A binder for this site on acylphosphatase from Bacillota has to deal with mixed chemistry. Positively charged arginines lie beside aromatic rings and a glycine-rich loop, which offers mostly backbone. Charges need partners, rings need nonpolar cover, and backbone groups need hydrogen bonds, all within the reach of one antibody Fv.

The target sequence is: MRKRILFYGRVQGVGFRYSSYTEANLIGLTGWVRNLSDGTVEMEVQGTKEKIQQLIENISSQRFISIEYKEEEQIEEIEEEGFEIR

The starting Fv is: VH: QVQLQESGAEVMKPGASVKISCKATGYTFTDYHMEWMKQRPGGGLEYIGEINPKDGDTYYNEKFKGKATFTADTSSNTAYMQLSSLTSEDSAVYYCARDSNVNFYWGQGTTLTVSS VL: DIELTQSPATLSVTPGDSVSLSCRASQSVNDELHWYQQKSHEPPRLLIKYASELLSGIPSRFSGSGSGTDFTLSINSVETEDFGMYFCGQSFPGAWTFGGGTKLEIK

This is the structural model for those sequences.
Amino acid sequence: MRKRILFYGRVQGVGFRYSSYTEANLIGLTGWVRNLSDGTVEMEVQGTKEKIQQLIENISSQRFISIEYKEEEQIEEIEEEGFEIR
Amino acid sequence: QVQLQESGAEVMKPGASVKISCKATGYTFTDYHMEWMKQRPGGGLEYIGEINPKDGDTYYNEKFKGKATFTADTSSNTAYMQLSSLTSEDSAVYYCARDSNVNFYWGQGTTLTVSS
Amino acid sequence: DIELTQSPATLSVTPGDSVSLSCRASQSVNDELHWYQQKSHEPPRLLIKYASELLSGIPSRFSGSGSGTDFTLSINSVETEDFGMYFCGQSFPGAWTFGGGTKLEIK
């Protein structure tokens, strides 16, 4: 499955993109993560439901990251390699 | 619209303690961490740490553990930093700041002078 | 903590000169490196975020480059309003840290 997720809260300037990049590549998820100008983080992530949940739990456990709210949408899968920071 | 108003300059003797206040207006106080910074004359910024006013959770830079103590009063939208056992090394300008996507909203700074 | 080392400590230049300021991190911070300007008796202001993103309202003579450990702030054709202190700061996971600063002064 592939999801588009918007993360709200203390999510920029706290290493969110780096943590996402590291964990996603470690567990075999593909996609990307970027900061938006409104202070949110946008992610597209592709893999199994269980691995996507594992990624989000790992990010949420980081000391300085505080996800207060997120919007999720399932989207169409694509062919791609790796997980990148945009 | 976001404003951080710090308490006034302080002149203190070695060994004393001081409490600096930072009153926040123009935003929801409990929605953002409050950071504290130290800057000596002619020097760079040192991050002291931060407090989450929502739950009182704190983080202290290792250099300032035992030196600085943060509190927050949600009824007055005011954050506090106490500095203990003052020495001349504590003479600096102290800022409270609120991060917005690495663009800080700063207090005006509180000058602390510790002299014998 | 991630140490940021800025060089040179002082740059003495004439208006119209172009300059480059260096910031080196003790370990990779990816693009989580930001540049701030500080004038006397003022708090810092953000110029460039995430190594190369110019903040809205900052003159285009400012630019940033680099990633990982080595970063550069460039000022093309320095103006008299540009004199002051310049700091790099990093937001990599963990505590914020800042460089010691580069003073840009008139020759």
């Amino acid at each position: 499955m592939r999801k588009r997720i918007l993360f709200y809260g203390r999510v920029q300037g706290v290493g969110f993109r780096y943590s996402s990049y590291t964990e996603a590549n470690l567990i075999g998820l593909t996609g990307w993560v970027r900061n938006l100008s409104d202070g949110t983080v946008e992610m597209e992530v592709q893999g199994t439901k269980e691995k996507i949940q594992q990624l989000i739990e790992n990010i949420s456990s980081q000391r300085f990251i505080s996800i207060e709210y997120k919007e999720e949408e399932q989207i169409e899968e694509i062919e791609e390699e790796g997980f990148e920071i945009r | 619209q976001v404003q951080l108003q710090e308490s006034g300059a302080e002149v203190m003797k070695p060994g004393a303690s001081v409490k600096i206040s930072c009153k926040a207006t123009g935003y929801t106080f409990t929605d953002y961490h409050m950071e504290w910074m130290k800057q000596r004359p002619g020097g760079g910024l040192e991050y002291i740490g931060e407090i989450n006013p929502k739950d009182g959770d704190t983080y202290y830079n290792e250099k300032f553990k035992g030196k600085a103590t943060f509190t927050a009063d949600t009824s007055s939208n005011t954050a506090y930093m106490q500095l203990s056992s003052l020495t001349s090394e504590d003479s600096a300008v102290y800022y409270c700041a609120r991060d917005s996507n690495v663009n800080f909203y700063w207090g005006q700074g509180t000058t602390l002078t510790v002299s014998s | 903590d991630i140490e940021l080392t800025q060089s040179p400590a002082t740059l003495s230049v004439t208006p119209g000169d172009s300059v480059s300021l260096s910031c080196r991190a003790s370990q990779s911070v990816n693009d989580e490196l930001h540049w701030y300007q500080q004038k006397s008796h003022e708090p810092p202001r953000l110029l460039i975020k995430y190594a190369s993103e110019l903040l809205s309202g900052i003159p285009s003579r400012f630019s940033g480059s680099g990633s990982g450990t080595d970063f550069t702030l460039s000022i093309n054709s320095v103006e008299t309003e540009d004199f002051g202190m310049y700091f790099c700061g990093q937001s990599f996971p963990g505590a914020w840290t800042f460089g010691g600063g580069t003073k840009l002064e008139i020759k």

Residues are numbered sequentially along each chain, not by an antibody convention. Those marked heavy or light belong to the binder, and all others to the target. Structures and outcomes alike are computed, not measured, with each mutation judged by how a predicted interface responds.

In the starting model, heavy Glu35 and Glu50 form salt bridges with Arg10, heavy Asp57 with Arg63, and light Asp31 with Arg17. Heavy Tyr59 lies against Arg63 and Phe64, and light Phe92 against Tyr18. Each variant is made from, and compared with, the best design so far.

## Variant 1: heavy 33, light 92

Heavy H33Y/light F92W is computed to be unfavorable. In the starting design, heavy His33 rests against Arg10 and light Phe92 against Tyr18. Both mutations enlarge an aromatic side chain, which could crowd these contacts, but the variant cannot be placed reliably and neither can be blamed individually.

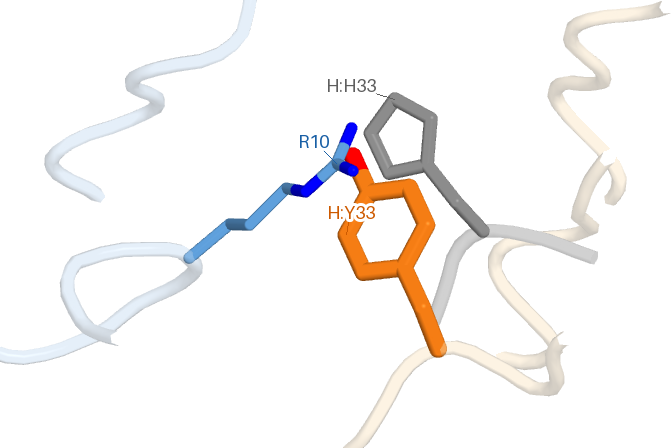
Heavy H33Y beside Arg10, with the old side chain in gray, the new one in orange and target residues in blue. Only one of the repeated predictions is pictured each time, with dashes for its possible hydrogen bonds; a bond that most other predictions lack is treated as absent in the text.

## Variant 2: light 31 and 32

Light D31T/E32A comes out behind in the prediction. Light Asp31 pairs with Arg17, while light Glu32 grazes Gly13, Gly15 and Arg17. The variant has no dependable pose, but removing both carboxylates plausibly leaves the arginine without a countercharge.

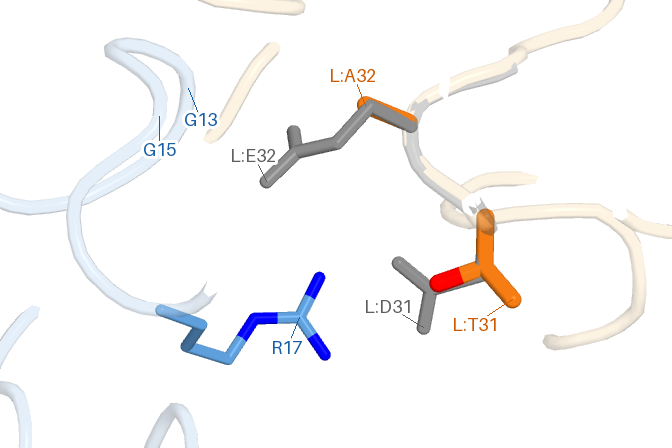
Light D31T/E32A laid onto the earlier design's pose, with Gly13, Gly15 and Arg17.

## Variant 3: light 93

Light P93V is predicted to strengthen binding greatly. The proline, in CDR-L3, only brushes Val14, whereas the valine packs against Tyr18. Light Glu32 also settles against Arg17 and light Phe92 reaches Ile85, although light Asn30 leaves Tyr18. A branched hydrocarbon suits an aromatic surface, and removing proline's backbone constraint may help the loop adjust. This variant becomes the best design so far.

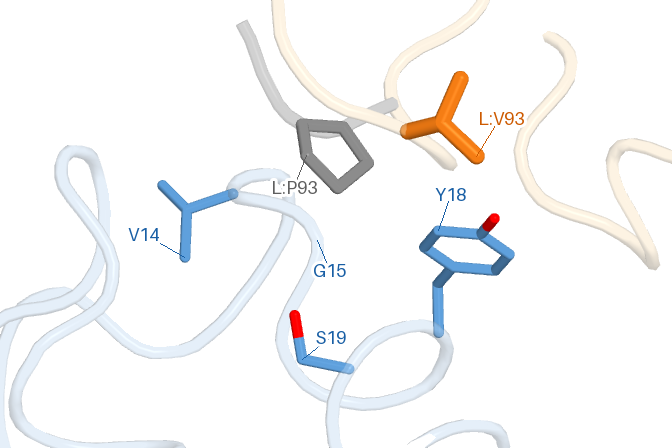
Light P93V with Val14, Gly15, Tyr18 and Ser19.

## Variant 4: heavy 33, light 92

Heavy H33W/light F92Q is expected to reduce affinity sharply. A bulky indole replaces the histidine against Arg10, and a polar amide replaces the ring covering Tyr18 and Ile85. Crowding or lost nonpolar contact could be responsible, but no trustworthy pose emerges to distinguish them.

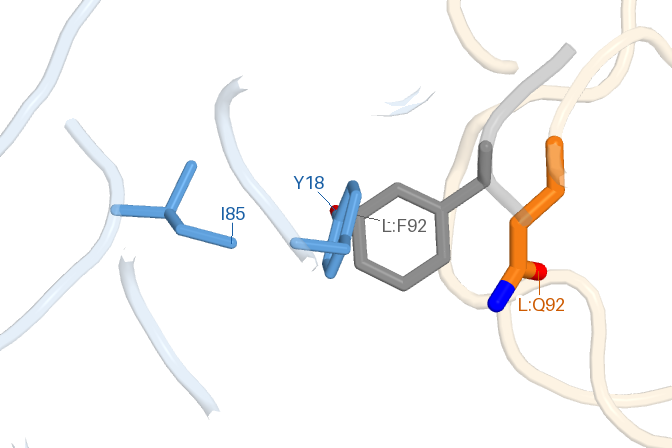
Light F92Q with Tyr18 and Ile85.

## Variant 5: heavy 102, light 92

The prediction puts heavy V102G/light F92W behind. Heavy Val102 has only a glancing contact with Gly13, and glycine makes no lasting contact. Light Trp92 keeps Tyr18 and Ile85 and adds Arg17, while light Tyr50 gains a hydrogen bond to Asn35. These gains leave the outcome unexplained, though glycine may loosen CDR-H3.

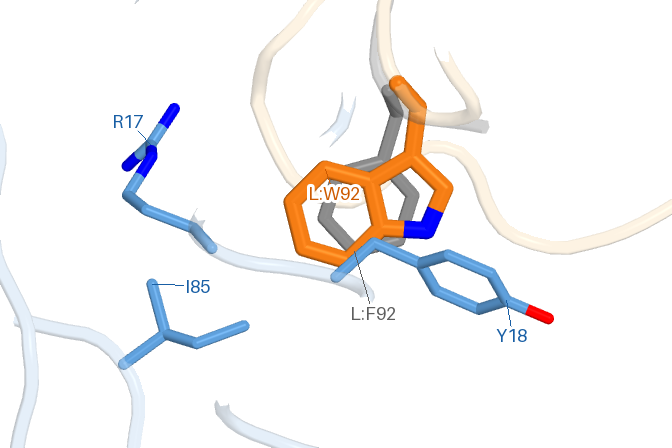
Light F92W with Arg17, Tyr18 and Ile85.

## Variant 6: heavy 101, light 32

Heavy N101K/light E32I is computed to be strongly unfavorable. In the best design so far, heavy Asn101 hydrogen-bonds to Gln12, and light Glu32 both lies along Arg17 and forms a salt bridge with it. The variant's pose is uncertain, but adding a positive charge while removing a negative one probably suits this arginine-rich surface poorly.

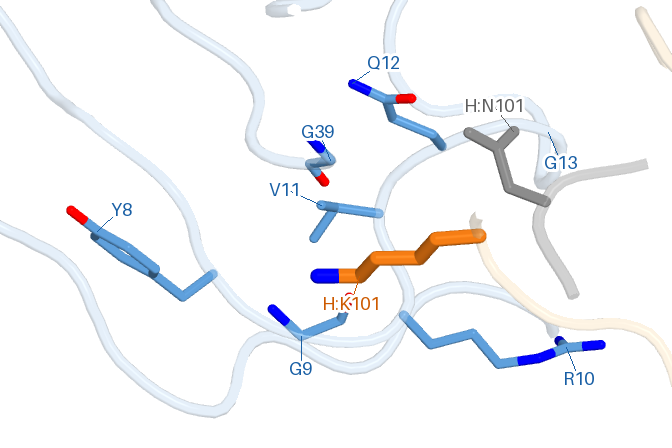
Heavy N101K laid onto the earlier design's pose, with target residues including Arg10, Gln12 and Gly13.

## Variant 7: light 91

Light S91N is predicted to weaken binding substantially. Serine sits against Gly13, and asparagine keeps that contact while adding a hydrogen bond to the Gly13 backbone. The contacts alone do not account for the loss. One possibility is that there is too little room for a larger side chain so close to the target's main chain.

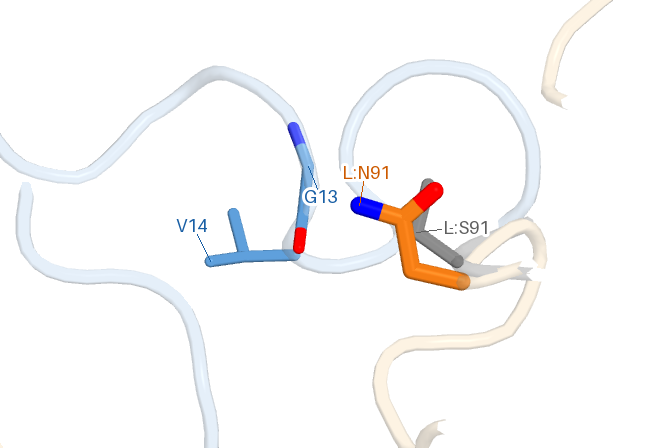
Light S91N with Gly13 and Val14.

## Variant 8: heavy 50, light 94

Heavy E50Y/light G94A comes out ahead in the prediction. Heavy position 50 gives up its salt bridge with Arg10, but the tyrosine stays against Phe64 and hydrogen-bonds to the Arg63 backbone. Light Ala94 packs on Phe64, which glycine scarcely reaches.

Heavy Tyr47, a framework residue, also joins in around Phe64. Light Ser91 gains a backbone-to-backbone hydrogen bond with Gly15, and light Trp96 bonds to the Gly13 backbone. Better enclosure of the ring and closer pairing with the loop appear to outweigh the lost charge pair. The mutations share the credit, and both are carried forward.

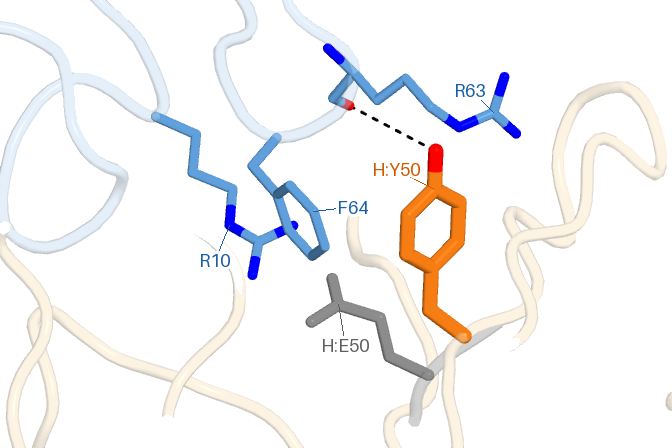
Heavy E50Y with Arg10, Arg63 and Phe64.

## Variant 9: heavy 101, light 30

Heavy N101L/light N30W falls far behind in the prediction. Leucine loses the hydrogen bond and packing that heavy Asn101 makes with Gln12. Light Trp30 lies against Tyr21 and Ile85, where asparagine only skims Arg17 and Ile85. Elsewhere, light Trp96 gains contact with Phe64, light Ala95 loses it, and heavy His33 no longer hydrogen-bonds to Arg10. New packing at the edge seemingly fails to repay the disturbance to the rest.

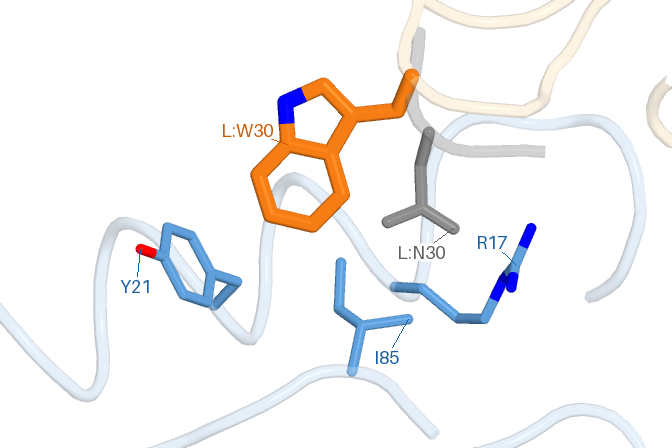
Light N30W with Arg17, Tyr21 and Ile85.

## Variant 10: heavy 33, light 32

A large drop in affinity is expected for heavy H33Y/light E32D. Heavy Tyr33 packs against Arg10 in place of the histidine's hydrogen bond. Light Asp32 keeps the salt bridge with Arg17 but, being one methylene shorter, loses the glutamate's packing. Either change could contribute, so preserving charge does not by itself preserve the predicted fit.

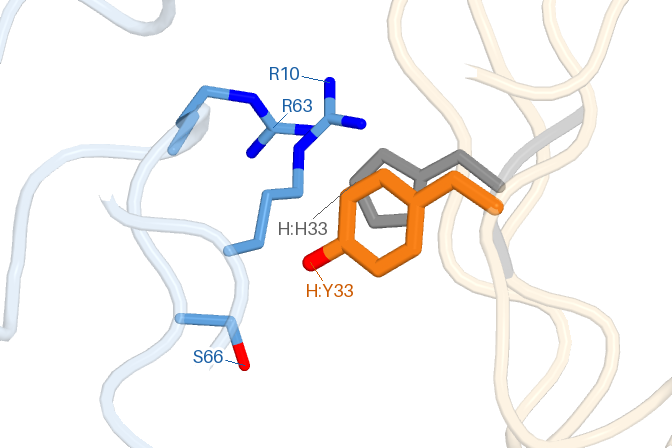
Heavy H33Y with Arg10, Arg63 and Ser66.

## Variant 11: light 92

Light F92W alone is computed to be unfavorable. Tryptophan again retains the phenylalanine's contacts with Tyr18 and Ile85 and extends to Arg17, so no lost contact explains the result. The larger ring may simply fit less well, which could also have contributed in variants 1 and 5.

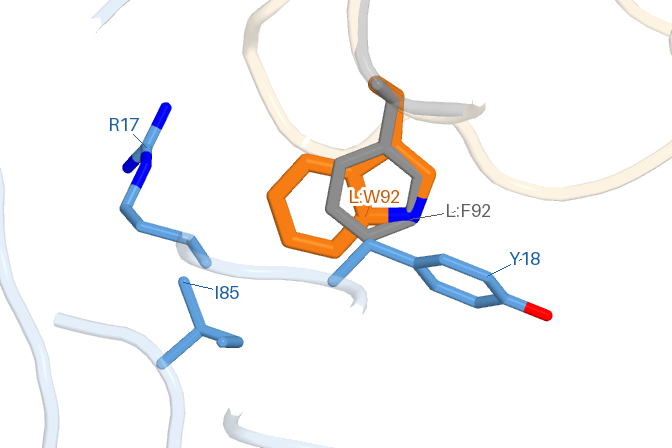
Light F92W with Arg17, Tyr18 and Ile85.

## Variant 12: light 91 and 93

Light S91R/V93I is predicted to weaken binding severely. Light Ser91 lies close against Gly13 and pairs with the Gly15 backbone, while light Val93 covers Tyr18. The variant finds no convincing pose. A long, cationic arginine is the likelier culprit, given the result with asparagine at light 91, but the isoleucine may also matter.

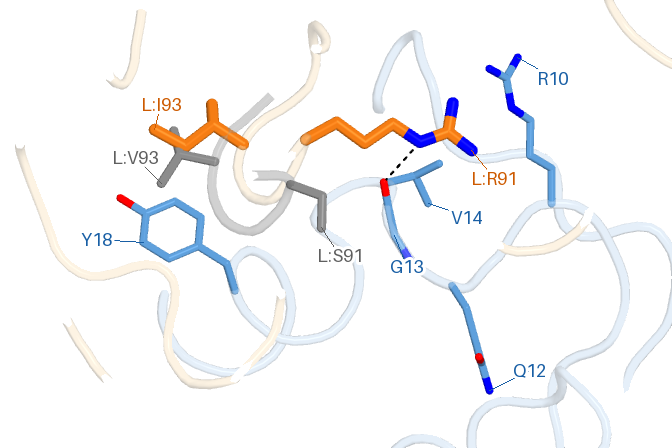
Light S91R/V93I with Arg10, Gln12, Gly13, Val14 and Tyr18.

## Variant 13: heavy 99

Heavy D99F is computed to be highly unfavorable. Heavy Asp99, in CDR-H3, forms a salt bridge with Arg10. With phenylalanine there, the Fv adopts a different pose, and the ring meets Ile85 and Arg86 at the target's C-terminus. In this background, the substitution apparently cannot sustain the original arrangement around Arg10.

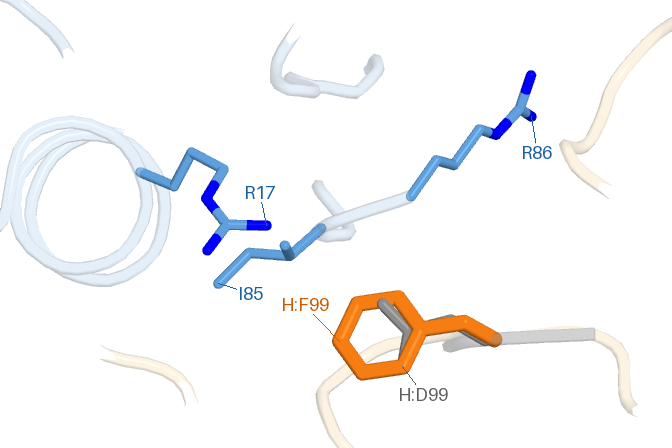
Heavy D99F with Arg17, Ile85 and Arg86, the old binder laid onto the new pose.

## Variant 14: heavy 33 and 99

Heavy H33Y/D99F is expected to enhance affinity. Arg10 loses its hydrogen bond from heavy His33 and its salt bridge with heavy Asp99, but heavy Tyr33 packs against it, and heavy Phe99 now lies on Gly13 and Val14. Light Tyr50 gains a hydrogen bond to Asn35 and light Trp96 contacts Phe64, while heavy Asn101 leaves Gln12 and heavy Tyr59 leaves Arg63.

D99F is unfavorable alone, and H33Y has appeared only in unfavorable pairs, so the two seem to depend on each other. Tyrosine may hold Arg10 in a way that lets phenylalanine cover the neighboring loop. Both enter the best design so far.

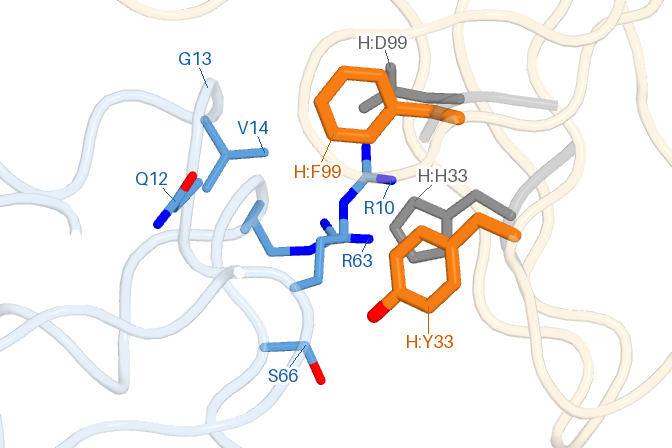
Heavy H33Y/D99F with target residues including Arg10, Gly13 and Val14.

## Variant 15: heavy 59 and 102

Heavy Y59N/V102L comes out well behind in the prediction. Heavy Tyr59 packs against Phe64, whereas asparagine merely brushes Arg63. Heavy Leu102 presses on Gln12, where valine only grazes Gln12 and Gly13. Heavy Phe99 also loses Val14, and light Ala95 loses Phe64. Uncovering these nonpolar surfaces is a reasonable explanation, though the mutations cannot be separated.

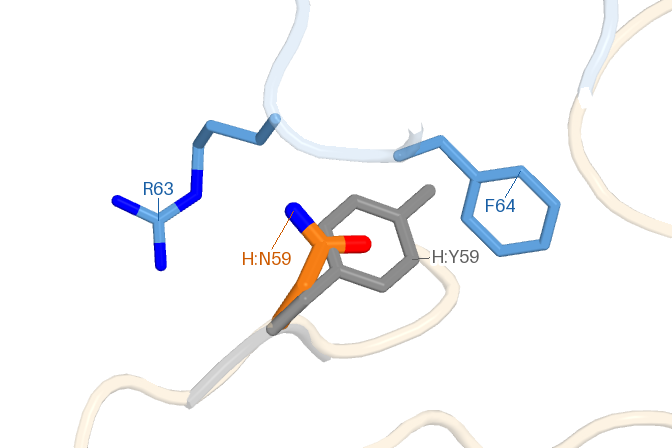
Heavy Y59N with Arg63 and Phe64.

## Variant 16: heavy 33 and 99

Heavy Y33E/F99A is expected to reduce affinity markedly. It removes the rings that cover Arg10, Gly13 and Val14, and the resulting pose is unreliable. Glutamate could in principle pair with Arg10, but that opportunity does not seem to compensate for the missing packing.

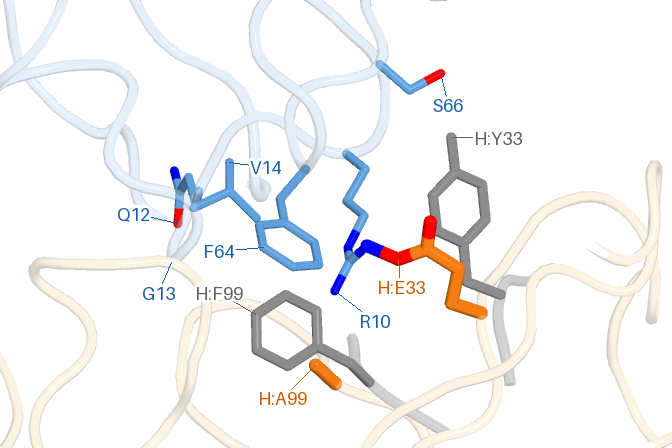
Heavy Y33E/F99A with target residues including Arg10, Gly13 and Val14.

## Variant 17: heavy 50

Heavy Y50M is predicted to weaken binding. Methionine still packs against Phe64 but lacks the hydroxyl that bonds to the Arg63 backbone. Tyrosine's advantage therefore probably comes from that bond, its rigid ring, or both.

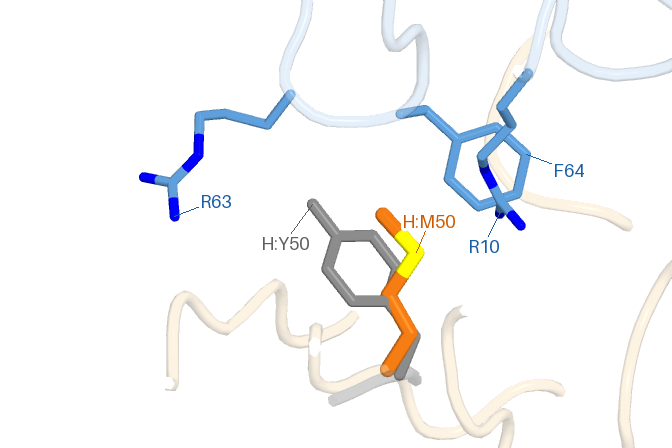
Heavy Y50M with Arg10, Arg63 and Phe64.

## What the predictions favor

The best design overall is variant 14, which carries heavy H33Y/E50Y/D99F and light P93V/G94A. Its interface is modelled with confidence, and it is predicted to bind far more strongly than the starting Fv.

Its sequence is: VH: QVQLQESGAEVMKPGASVKISCKATGYTFTDYYMEWMKQRPGGGLEYIGYINPKDGDTYYNEKFKGKATFTADTSSNTAYMQLSSLTSEDSAVYYCARFSNVNFYWGQGTTLTVSS VL: DIELTQSPATLSVTPGDSVSLSCRASQSVNDELHWYQQKSHEPPRLLIKYASELLSGIPSRFSGSGSGTDFTLSINSVETEDFGMYFCGQSFVAAWTFGGGTKLEIK

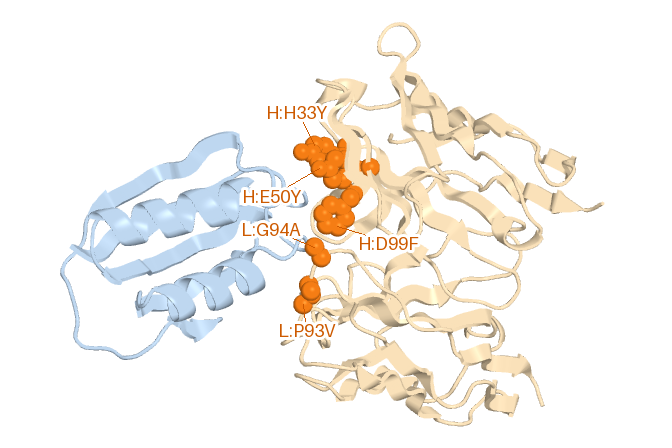
The final complex, with the target in pale blue, the binder in pale orange and side chains that differ from the start as orange spheres.

The predictions favor nonpolar cover for the target's rings. Phe64 is surrounded by heavy Tyr47, Tyr50 and Tyr59 and light Ala94, Ala95 and Trp96, with tyrosine at heavy 50 also bonding to the Arg63 backbone. Tyr18 is best served by valine at light 93 and phenylalanine at light 92, which also reaches Ile85.

The arginines keep acidic partners: light Asp31 and Glu32 for Arg17, heavy Asp57 for Arg63, and heavy Glu35 for Arg10, although the two heavy positions are never varied. Arg10 can give up its other salt bridges when suitable packing replaces them, notably from heavy Tyr33 and Phe99 introduced together. The loop from Gly13 to Gly15 favors a small serine at light 91, backbone hydrogen bonds and the flat ring of heavy Phe99.

The predictions argue against enlarging light 91 or 92, or introducing heavy Phe99 alone. Less directly, because the evidence comes from paired mutations, they discourage adding positive charge, removing or shortening the acids at Arg17, and stripping aromatic cover from Phe64. An extra contact is worth having only when the surrounding interface accommodates it.